# Designing an antibody Fv against ribosomal protein L29

The starting design is an antibody Fv that sits against a largely helical surface of 50S ribosomal protein L29 from Desulforamulus. All structures and binding effects described here are predictions, and none is a measurement.

Target sequence: MSLTSEELREAMFRTRLEVFELMYQLRITTDPLERKSIKIRIKTLQRLHYWQIRQLQHLEEQECPLNK

Starting design: VH: QVQLKESGPGLVAPSQSLSITCTVSGFSLRFYFFHWVRQPPGKGLEWLGVIPSPDRTYYNSALMSRVSISKDNSKSQVFLKMKSLQTDDTAMYYCARDDLDSEGFRFTFEYWGQGTSVTVSS VL: QAVVTQESALTTSPGETVTLTCRSSTGAITTDNHPNWVQEKPDHLFTGLIGGTSDRLPGVPARFSGSLIGDKAALTITGAQTEDEAIYFCALATFNNIVFGGGTKLTVL

Predicted structure:
Amino acid sequence: MSLTSEELREAMFRTRLEVFELMYQLRITTDPLERKSIKIRIKTLQRLHYWQIRQLQHLEEQECPLNK
Amino acid sequence: QVQLKESGPGLVAPSQSLSITCTVSGFSLRFYFFHWVRQPPGKGLEWLGVIPSPDRTYYNSALMSRVSISKDNSKSQVFLKMKSLQTDDTAMYYCARDDLDSEGFRFTFEYWGQGTSVTVSS
Amino acid sequence: QAVVTQESALTTSPGETVTLTCRSSTGAITTDNHPNWVQEKPDHLFTGLIGGTSDRLPGVPARFSGSLIGDKAALTITGAQTEDEAIYFCALATFNNIVFGGGTKLTVL
Repeated sequence: MSLTSEELREAMFRTRLEVFELMYQLRITTDPLERKSIKIRIKTLQRLHYWQIRQLQHLEEQECPLNK
Repeated sequence: QVQLKESGPGLVAPSQSLSITCTVSGFSLRFYFFHWVRQPPGKGLEWLGVIPSPDRTYYNSALMSRVSISKDNSKSQVFLKMKSLQTDDTAMYYCARDDLDSEGFRFTFEYWGQGTSVTVSS
Repeated sequence: QAVVTQESALTTSPGETVTLTCRSSTGAITTDNHPNWVQEKPDHLFTGLIGGTSDRLPGVPARFSGSLIGDKAALTITGAQTEDEAIYFCALATFNNIVFGGGTKLTVL
């Protein structure tokens, strides 16, 4: 099953939204263990976001191969 | 190409409410966060809030009781509403697109509208 | 409440390097504040330059760079051009707000 660029952008948007909400939670969270848990989740989603960016670039290059 | 255009009432009486519409074109509204920012005459910029999704909004804490932001993906529009206006709410009002496409999901103010002038006067 | 402070005005000449700074009343600026730089040209023409401390936004000339210098965020224009005459705002994420500085008016003579 292949993703369209629109489907991938939707997945990227959901990833961005979760990180934004976690960063907001981190700003109001004082418990050190909870803060550490939130930071770990943020880093995990950042890695996913980097992977998603690369996949989008590859997909859009396939859709317009004349642009090297 | 990417365009944002604000439209609002121009003149508003004190204690009344403000509604401003940001109409976008050249991109799909649903994939982006949008900020509202104002600039009083001769002064700097003041952030009003951001709308990440239709059911999530975040506001400047000093203004949050008076400000509401919403968006309608089907109309390509983002809305700002403010209540209980006073003369110090006189400003240029701007919408700005946030792409959040870099590491750390940093906020950005990538593309801005031309702004709409709102004067609050009796 | 966080106060974000910028130089009120700076003057430079074409070809010179100029650095604008941004300071927070709450302490040292870090990448967690996500410093942004925005340019205002006449007739309320706003354009984003830098996001997330140092990320140049699409279409922004390479002469613009963002960084952290000591406790401050900085915008450096390497080889300023007359078209760079504008007002430059920084914006920082703080606890429950995004806060703009007062803006720096850059004159290029």

Residues are numbered sequentially along each chain, not by an antibody numbering scheme. The heavy chain makes most of the contact. In CDR-H1, Arg30 forms salt bridges with target Glu6 and Glu10, and Phe31 lies beside them. Heavy Phe33, Pro52 and Tyr58 cover a hydrophobic patch around target Leu17 and Phe20, while heavy Arg56 pairs with target Glu21. From CDR-H3, Asp99, Leu100 and Phe105 gather around target Arg16. Light Phe95 adds a backbone hydrogen bond to target Arg27. Each variant is built from the best design so far, called the working design, and compared with it.

1. Here the change of heavy phenylalanine 31 to histidine is examined. The phenylalanine rests against target Glu6, Arg9 and Glu10. Predicted binding is enhanced, and the change is kept. His31 still touches target Arg9 and now hydrogen-bonds to Glu10. A polar ring probably suits this charged patch better than a purely hydrophobic one.

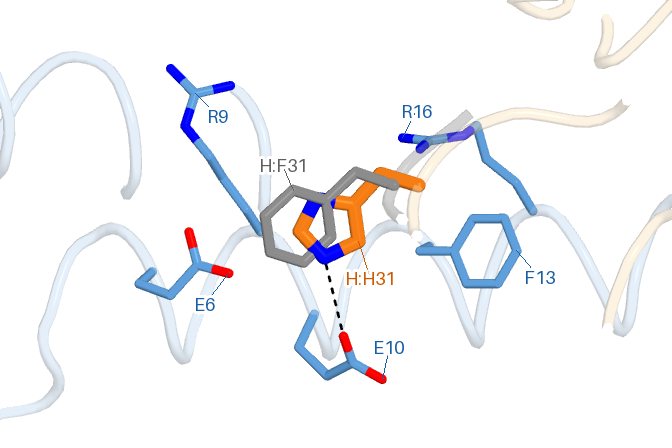
Heavy phenylalanine 31 to histidine near target Glu6, Arg9 and Glu10, with the old side chain gray, the new one orange and target residues blue. Throughout, dashed lines are the polar contacts of just the one model drawn; the description keeps to bonds found in a majority of the models.

2. Three heavy residues change: proline 52 to leucine, aspartate 101 to arginine and glutamate 103 to lysine. The proline touches target Phe20, and neither acidic residue has a steady contact. Predicted binding improves, and all three changes carry forward. Leu52 covers target Leu17 and Phe20, Arg101 lies along target Ile53 and Leu56 and forms a salt bridge with Glu60, and Lys103 rests on target Tyr50. Long basic side chains plausibly help by offering both a hydrocarbon stem and a charged tip, although no single change can be credited.

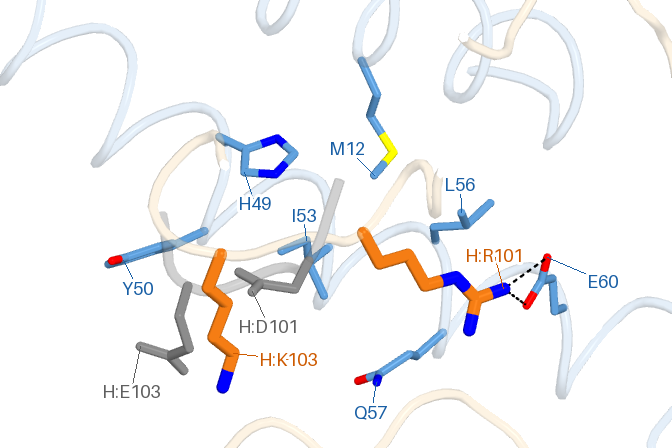
Heavy aspartate 101 to arginine and glutamate 103 to lysine near target Tyr50, Ile53, Leu56 and Glu60, with the old binder laid onto the new pose.

3. Light asparagine 96, which has no steady contact with the target, changes to serine. The variant is predicted to underperform the working design and is set aside. The serine makes no steady contact either, so the contacts do not explain the loss.

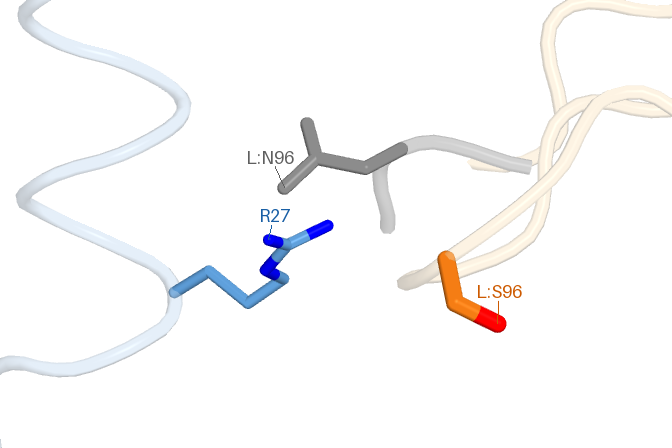
Light asparagine 96 to serine near target Arg27, with the old binder laid onto the new pose.

4. This variant changes heavy aspartate 99 to isoleucine, heavy leucine 100 to phenylalanine and light phenylalanine 95 to isoleucine. Asp99 binds target Arg16 through a backbone hydrogen bond, Leu100 touches target Arg9, Met12 and Phe13, and Phe95 lies against target Arg27. Modelled binding is greatly diminished, and the changes are dropped. The backbone bond survives, but Phe100 misses target Phe13 and Ile95 only grazes target Arg27. Poorer packing at either place may contribute.

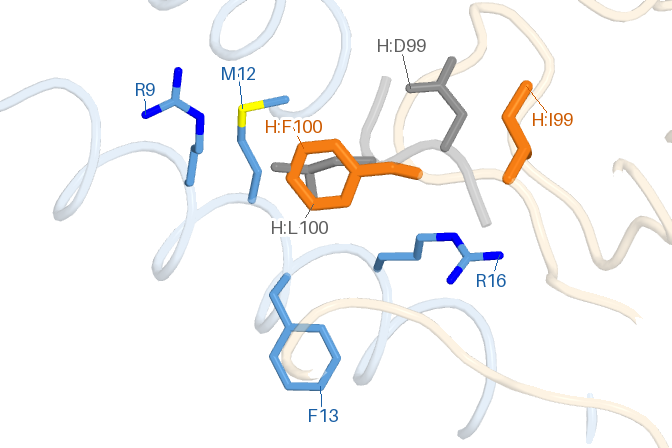
Heavy leucine 100 to phenylalanine and aspartate 99 to isoleucine near target Arg9, Met12, Phe13 and Arg16.

5. Heavy arginine 30 changes to valine, heavy phenylalanine 107 to valine and light phenylalanine 95 to tryptophan. Arg30 at this stage only brushes target Glu10 and Phe13, while Phe107 meets target Phe20 and Phe95 meets target Arg27. Predicted binding suffers badly, so the working design stands. Val107 and Trp95 keep the same partners, leaving the cause unclear. Removing a positive charge near target Glu10, or shrinking the side chain against target Phe20, could be responsible.

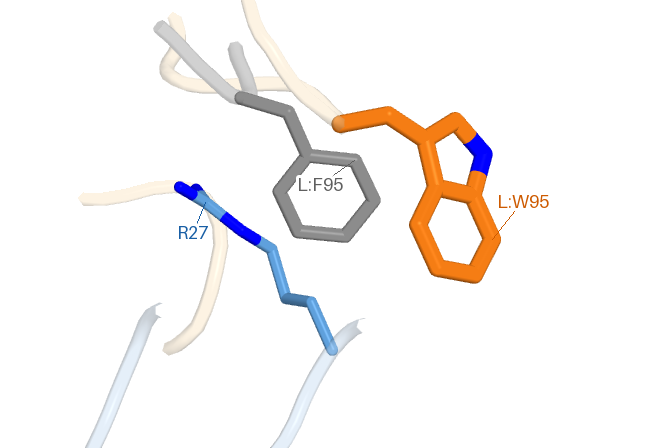
Light phenylalanine 95 to tryptophan beside target Arg27.

6. Heavy phenylalanine 105 changes to tryptophan and light phenylalanine 95 to glutamine. The heavy residue sits among target Arg16, Val19, Phe20, Gln46 and His49, and the light one against target Arg27. The variant is predicted to fall far below the working design and is discarded. Trp105 reaches target Met23 but leaves Phe20 and His49, and Gln95 hardly meets target Arg27. Heavy Phe33 also loses target Phe20, suggesting that the fit is disturbed beyond the changed positions.

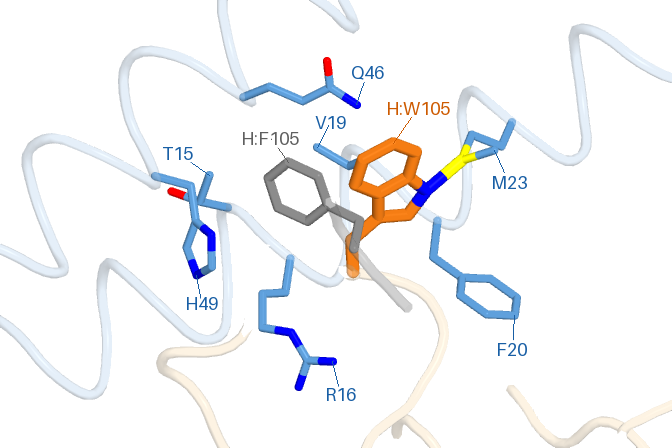
Heavy phenylalanine 105 to tryptophan among target Arg16, Val19, Phe20, Met23, Gln46 and His49.

7. Here heavy aspartate 99 to glutamate is examined. The aspartate's contact is its backbone hydrogen bond to target Arg16. Computed binding is enhanced, and Glu99 joins the working design. The same bond remains and no new contact appears, so the reason for the gain is not evident.

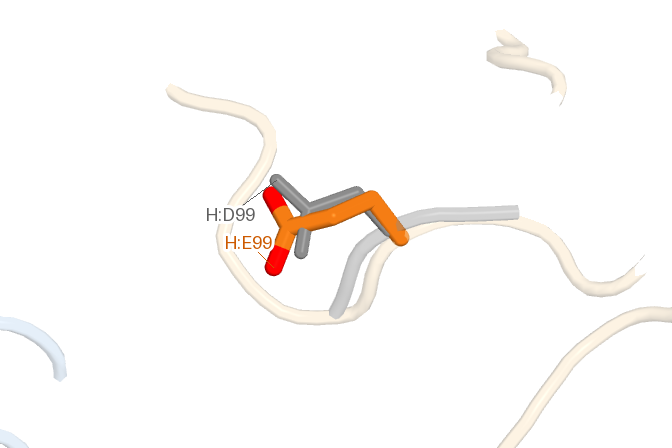
Heavy aspartate 99 to glutamate, with no target residue close enough to be drawn.

8. Heavy leucine 100 changes to isoleucine and heavy phenylalanine 107 to proline. The leucine spans target Arg9, Met12 and Phe13, and the phenylalanine meets target Phe20. Predicted binding suffers, and neither change is kept. Pro107 still touches target Phe20, but Ile100 retains only target Arg9. Heavy Glu99 loses its bond to target Arg16, and heavy Arg106 comes close to the like charge of target Arg27. Branching near the backbone and a rigid proline may together reshape the loop.

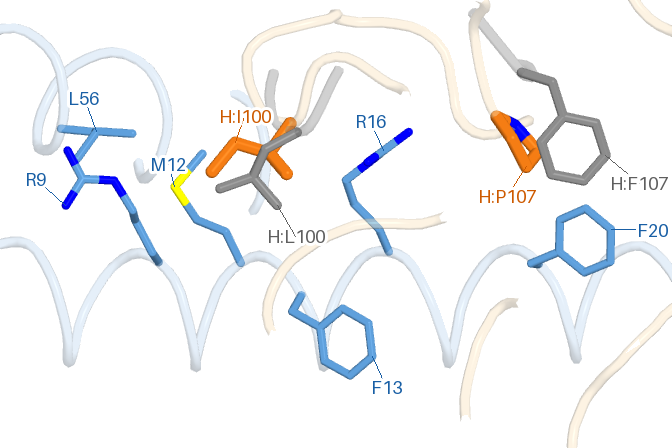
Heavy leucine 100 to isoleucine and phenylalanine 107 to proline near target Arg9, Met12, Phe13 and Phe20.

9. Heavy phenylalanine 33 changes to threonine and heavy phenylalanine 105 to glutamine. The first ring covers target Phe13, Arg16 and Phe20, and the second target Arg16, Val19, Gln46 and His49. The variant is predicted to underperform the working design by a wide margin and is dropped. Its placement on the target is too uncertain for new contacts to be described. Losing both rings at once plausibly removes too much hydrophobic surface.

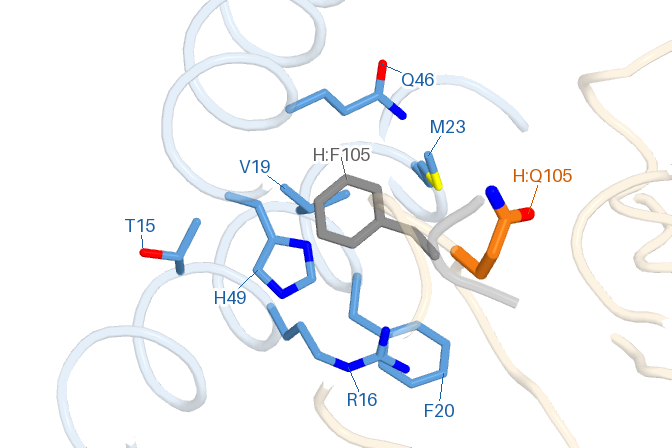
Heavy phenylalanine 105 to glutamine, shown with target Arg16, Val19, Gln46 and His49.

10. Three heavy changes are examined: tyrosine 32 to serine, leucine 100 to tyrosine and arginine 101 to lysine. Tyr32 skims target Arg9 and Phe13, Leu100 touches those and Met12, and Arg101 meets target Ile53, Leu56 and Glu60. Predicted binding is sharply diminished, and the working design stands. Ser32 has no steady contact, Tyr100 hydrogen-bonds to target Arg9 but loses Phe13, and Lys101 keeps its salt bridge but loses target Ile53. The new hydrogen bond apparently cannot make up for the lost packing.

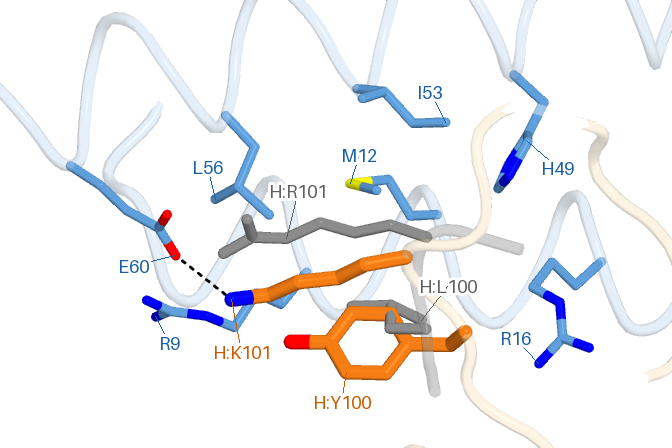
Heavy leucine 100 to tyrosine and arginine 101 to lysine near target Arg9, Met12, Ile53, Leu56 and Glu60.

11. Heavy arginine 56 changes to serine, heavy aspartate 98 to tyrosine and heavy arginine 106 to serine. Arg56 lies against target Glu21, Asp98 forms a salt bridge with target Arg16, and Arg106 grazes target Arg16 and Phe20. Modelled binding suffers heavily, and the variant is set aside. Ser56 hydrogen-bonds to target Glu21 and Ser106 skims target Met23, while Tyr98 makes only faint contact with target Arg16. The broken salt bridge is a likely contributor, though it is not isolated here.

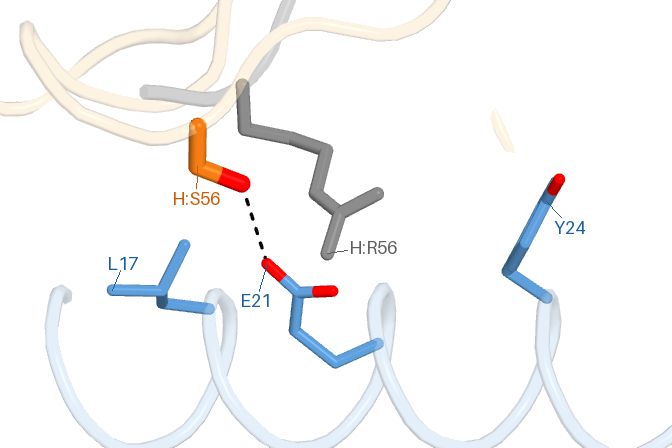
Heavy arginine 56 to serine near target Leu17, Glu21 and Tyr24.

12. Heavy phenylalanine 109 changes to leucine and light asparagine 96 to serine. The phenylalanine has no steady contact, and the asparagine now brushes target Arg27. The variant is predicted to outperform the working design and replaces it. Ser96 hydrogen-bonds to target Arg27, heavy Phe105 and light Phe95 both reach target Met23, and heavy Phe33 gains target Leu17. Leu109 itself stays clear of the target. Since the same serine lowered predicted binding in variant 3, its effect seems to depend on context, perhaps on Leu109 or heavy Glu99 altering how the loops sit.

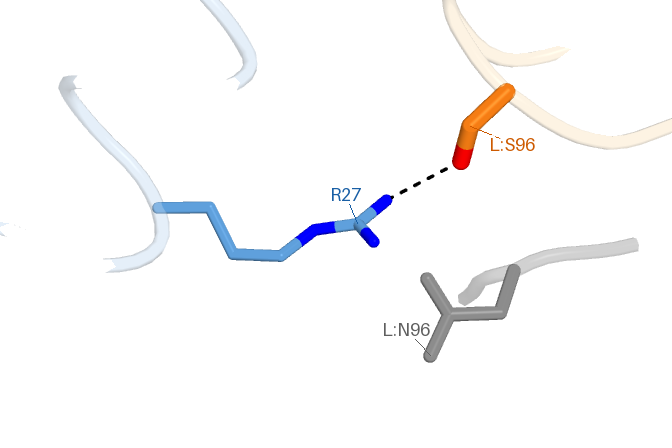
Light asparagine 96 to serine beside target Arg27, with the old binder laid onto the new pose.

13. Here heavy phenylalanine 33 to valine is examined. The ring covers target Phe13, Arg16, Leu17 and Phe20. Predicted binding is diminished, and the phenylalanine stays. Val33 only grazes target Phe13 and Arg16, and heavy Phe105 loses target Phe20. Valine is hydrophobic but probably too short to span this patch.

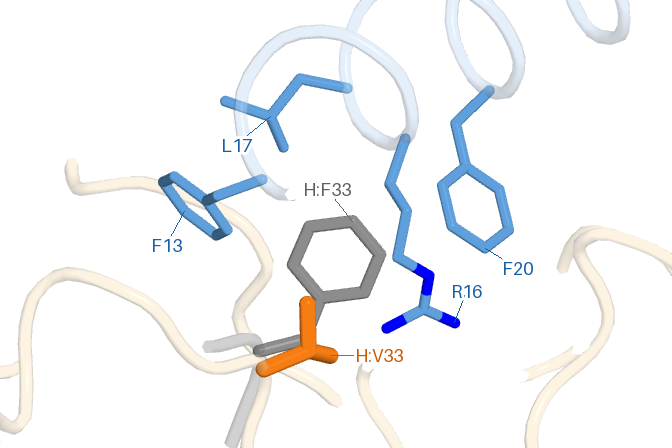
Heavy phenylalanine 33 to valine near target Phe13, Arg16, Leu17 and Phe20.

14. Heavy tyrosine 32 changes to asparagine and heavy aspartate 98 to serine. The tyrosine lightly touches target Arg9 and Phe13, and the aspartate pairs with target Arg16. Computed binding suffers severely, and both changes are dropped. Asn32 just reaches target Phe13, and Ser98 has no steady contact. As in variant 11, the lost salt bridge may matter, although the tyrosine's removal could also contribute.

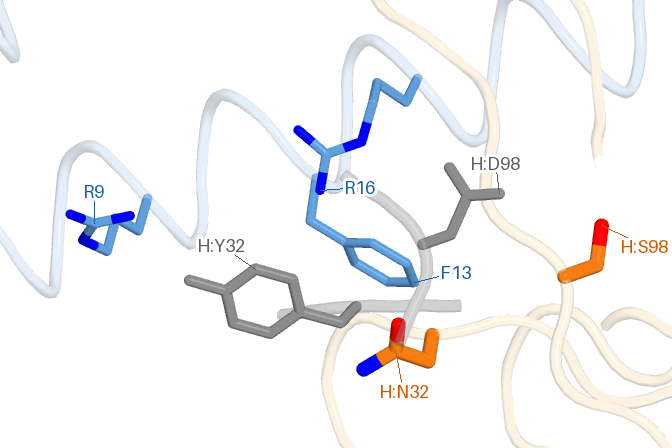
Heavy tyrosine 32 to asparagine and aspartate 98 to serine near target Arg9, Phe13 and Arg16.

15. Heavy glutamate 99 changes to tyrosine and heavy phenylalanine 105 to asparagine. Glu99 has a backbone hydrogen bond to target Arg16, and Phe105 touches target Arg16, Val19, Phe20, Met23, Gln46 and His49. The variant is predicted to perform much like the working design, which is retained. Tyr99 preserves the backbone bond. Asn105 keeps target Val19 and hydrogen-bonds to Gln46, while backbone bonds to target His49 and Arg16 rearrange along the loop. These polar contacts may offset the lost packing, so a ring at 105 does not appear indispensable.

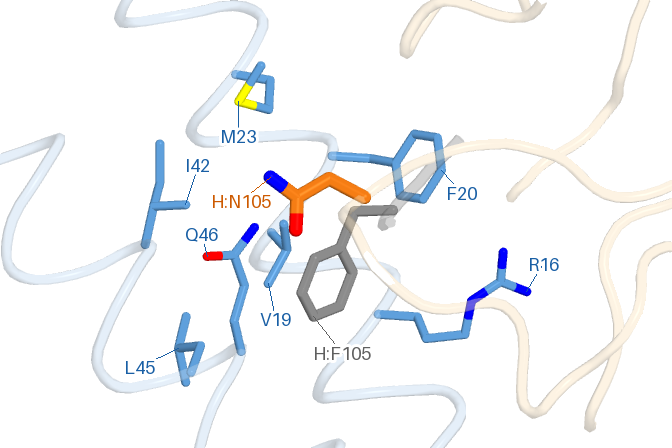
Heavy phenylalanine 105 to asparagine near target Val19, Phe20, Met23 and Gln46.

16. Here heavy aspartate 98 to glutamate is examined. The aspartate forms a salt bridge with target Arg16. Predicted binding is greatly diminished, and the aspartate stays. Glu98 keeps the salt bridge, yet heavy Leu100 loses target Phe13, heavy Ser53 loses target Leu17, and the backbone bond to target His49 shifts from heavy Ser102 to Leu100. Charge alone is therefore insufficient, and the extra methylene probably displaces the loop.

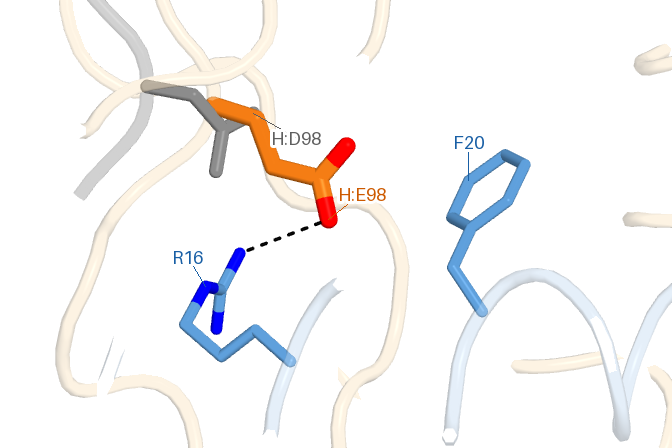
Heavy aspartate 98 to glutamate near target Arg16 and Phe20.

The best design overall is variant 12, which has a confidently modelled interface and is predicted to bind far better than the start. It carries new heavy residues His31, Leu52, Glu99, Arg101, Lys103 and Leu109, together with light Ser96.

Final design: VH: QVQLKESGPGLVAPSQSLSITCTVSGFSLRHYFFHWVRQPPGKGLEWLGVILSPDRTYYNSALMSRVSISKDNSKSQVFLKMKSLQTDDTAMYYCARDELRSKGFRFTLEYWGQGTSVTVSS VL: QAVVTQESALTTSPGETVTLTCRSSTGAITTDNHPNWVQEKPDHLFTGLIGGTSDRLPGVPARFSGSLIGDKAALTITGAQTEDEAIYFCALATFSNIVFGGGTKLTVL

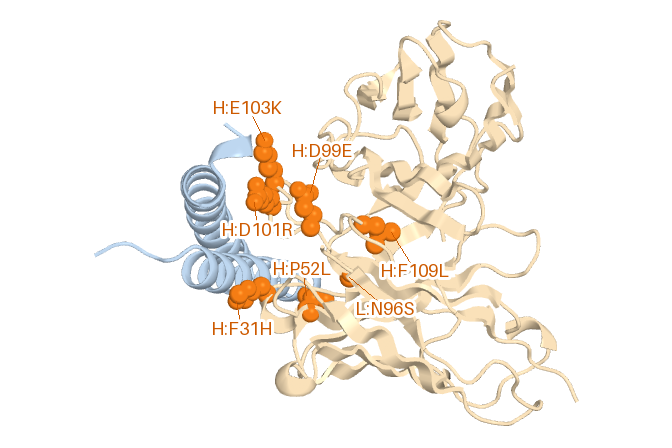
The whole final complex, with the target pale blue, the binder pale orange and the side chains that differ from the start as orange spheres.

The predictions favor a binder that covers the hydrophobic patch of target Phe13, Leu17 and Phe20 and pairs precisely with target Arg16. Heavy 33 needs a large side chain such as phenylalanine, and heavy 98 the short reach of aspartate. Heavy Leu52, Leu100 and Phe107 complete the packing, though they were changed only in combination. Heavy Phe105 fills the space around target Val19 and Met23, where asparagine is tolerated alongside heavy Tyr99.

At the edges, the predictions favor histidine at heavy 31 for target Glu10, glutamate over aspartate at heavy 99, and long basic residues at heavy 101 and 103 for target Glu60 and Tyr50. Near target Arg27 they favor light Phe95, and light Ser96 only in the setting that includes heavy Leu109. They argue against shrinking heavy 33 and against lengthening or neutralizing heavy 98. They also counsel caution at heavy 32, 100 and 107 and light 95, since every variant that altered any of these was predicted to bind less well.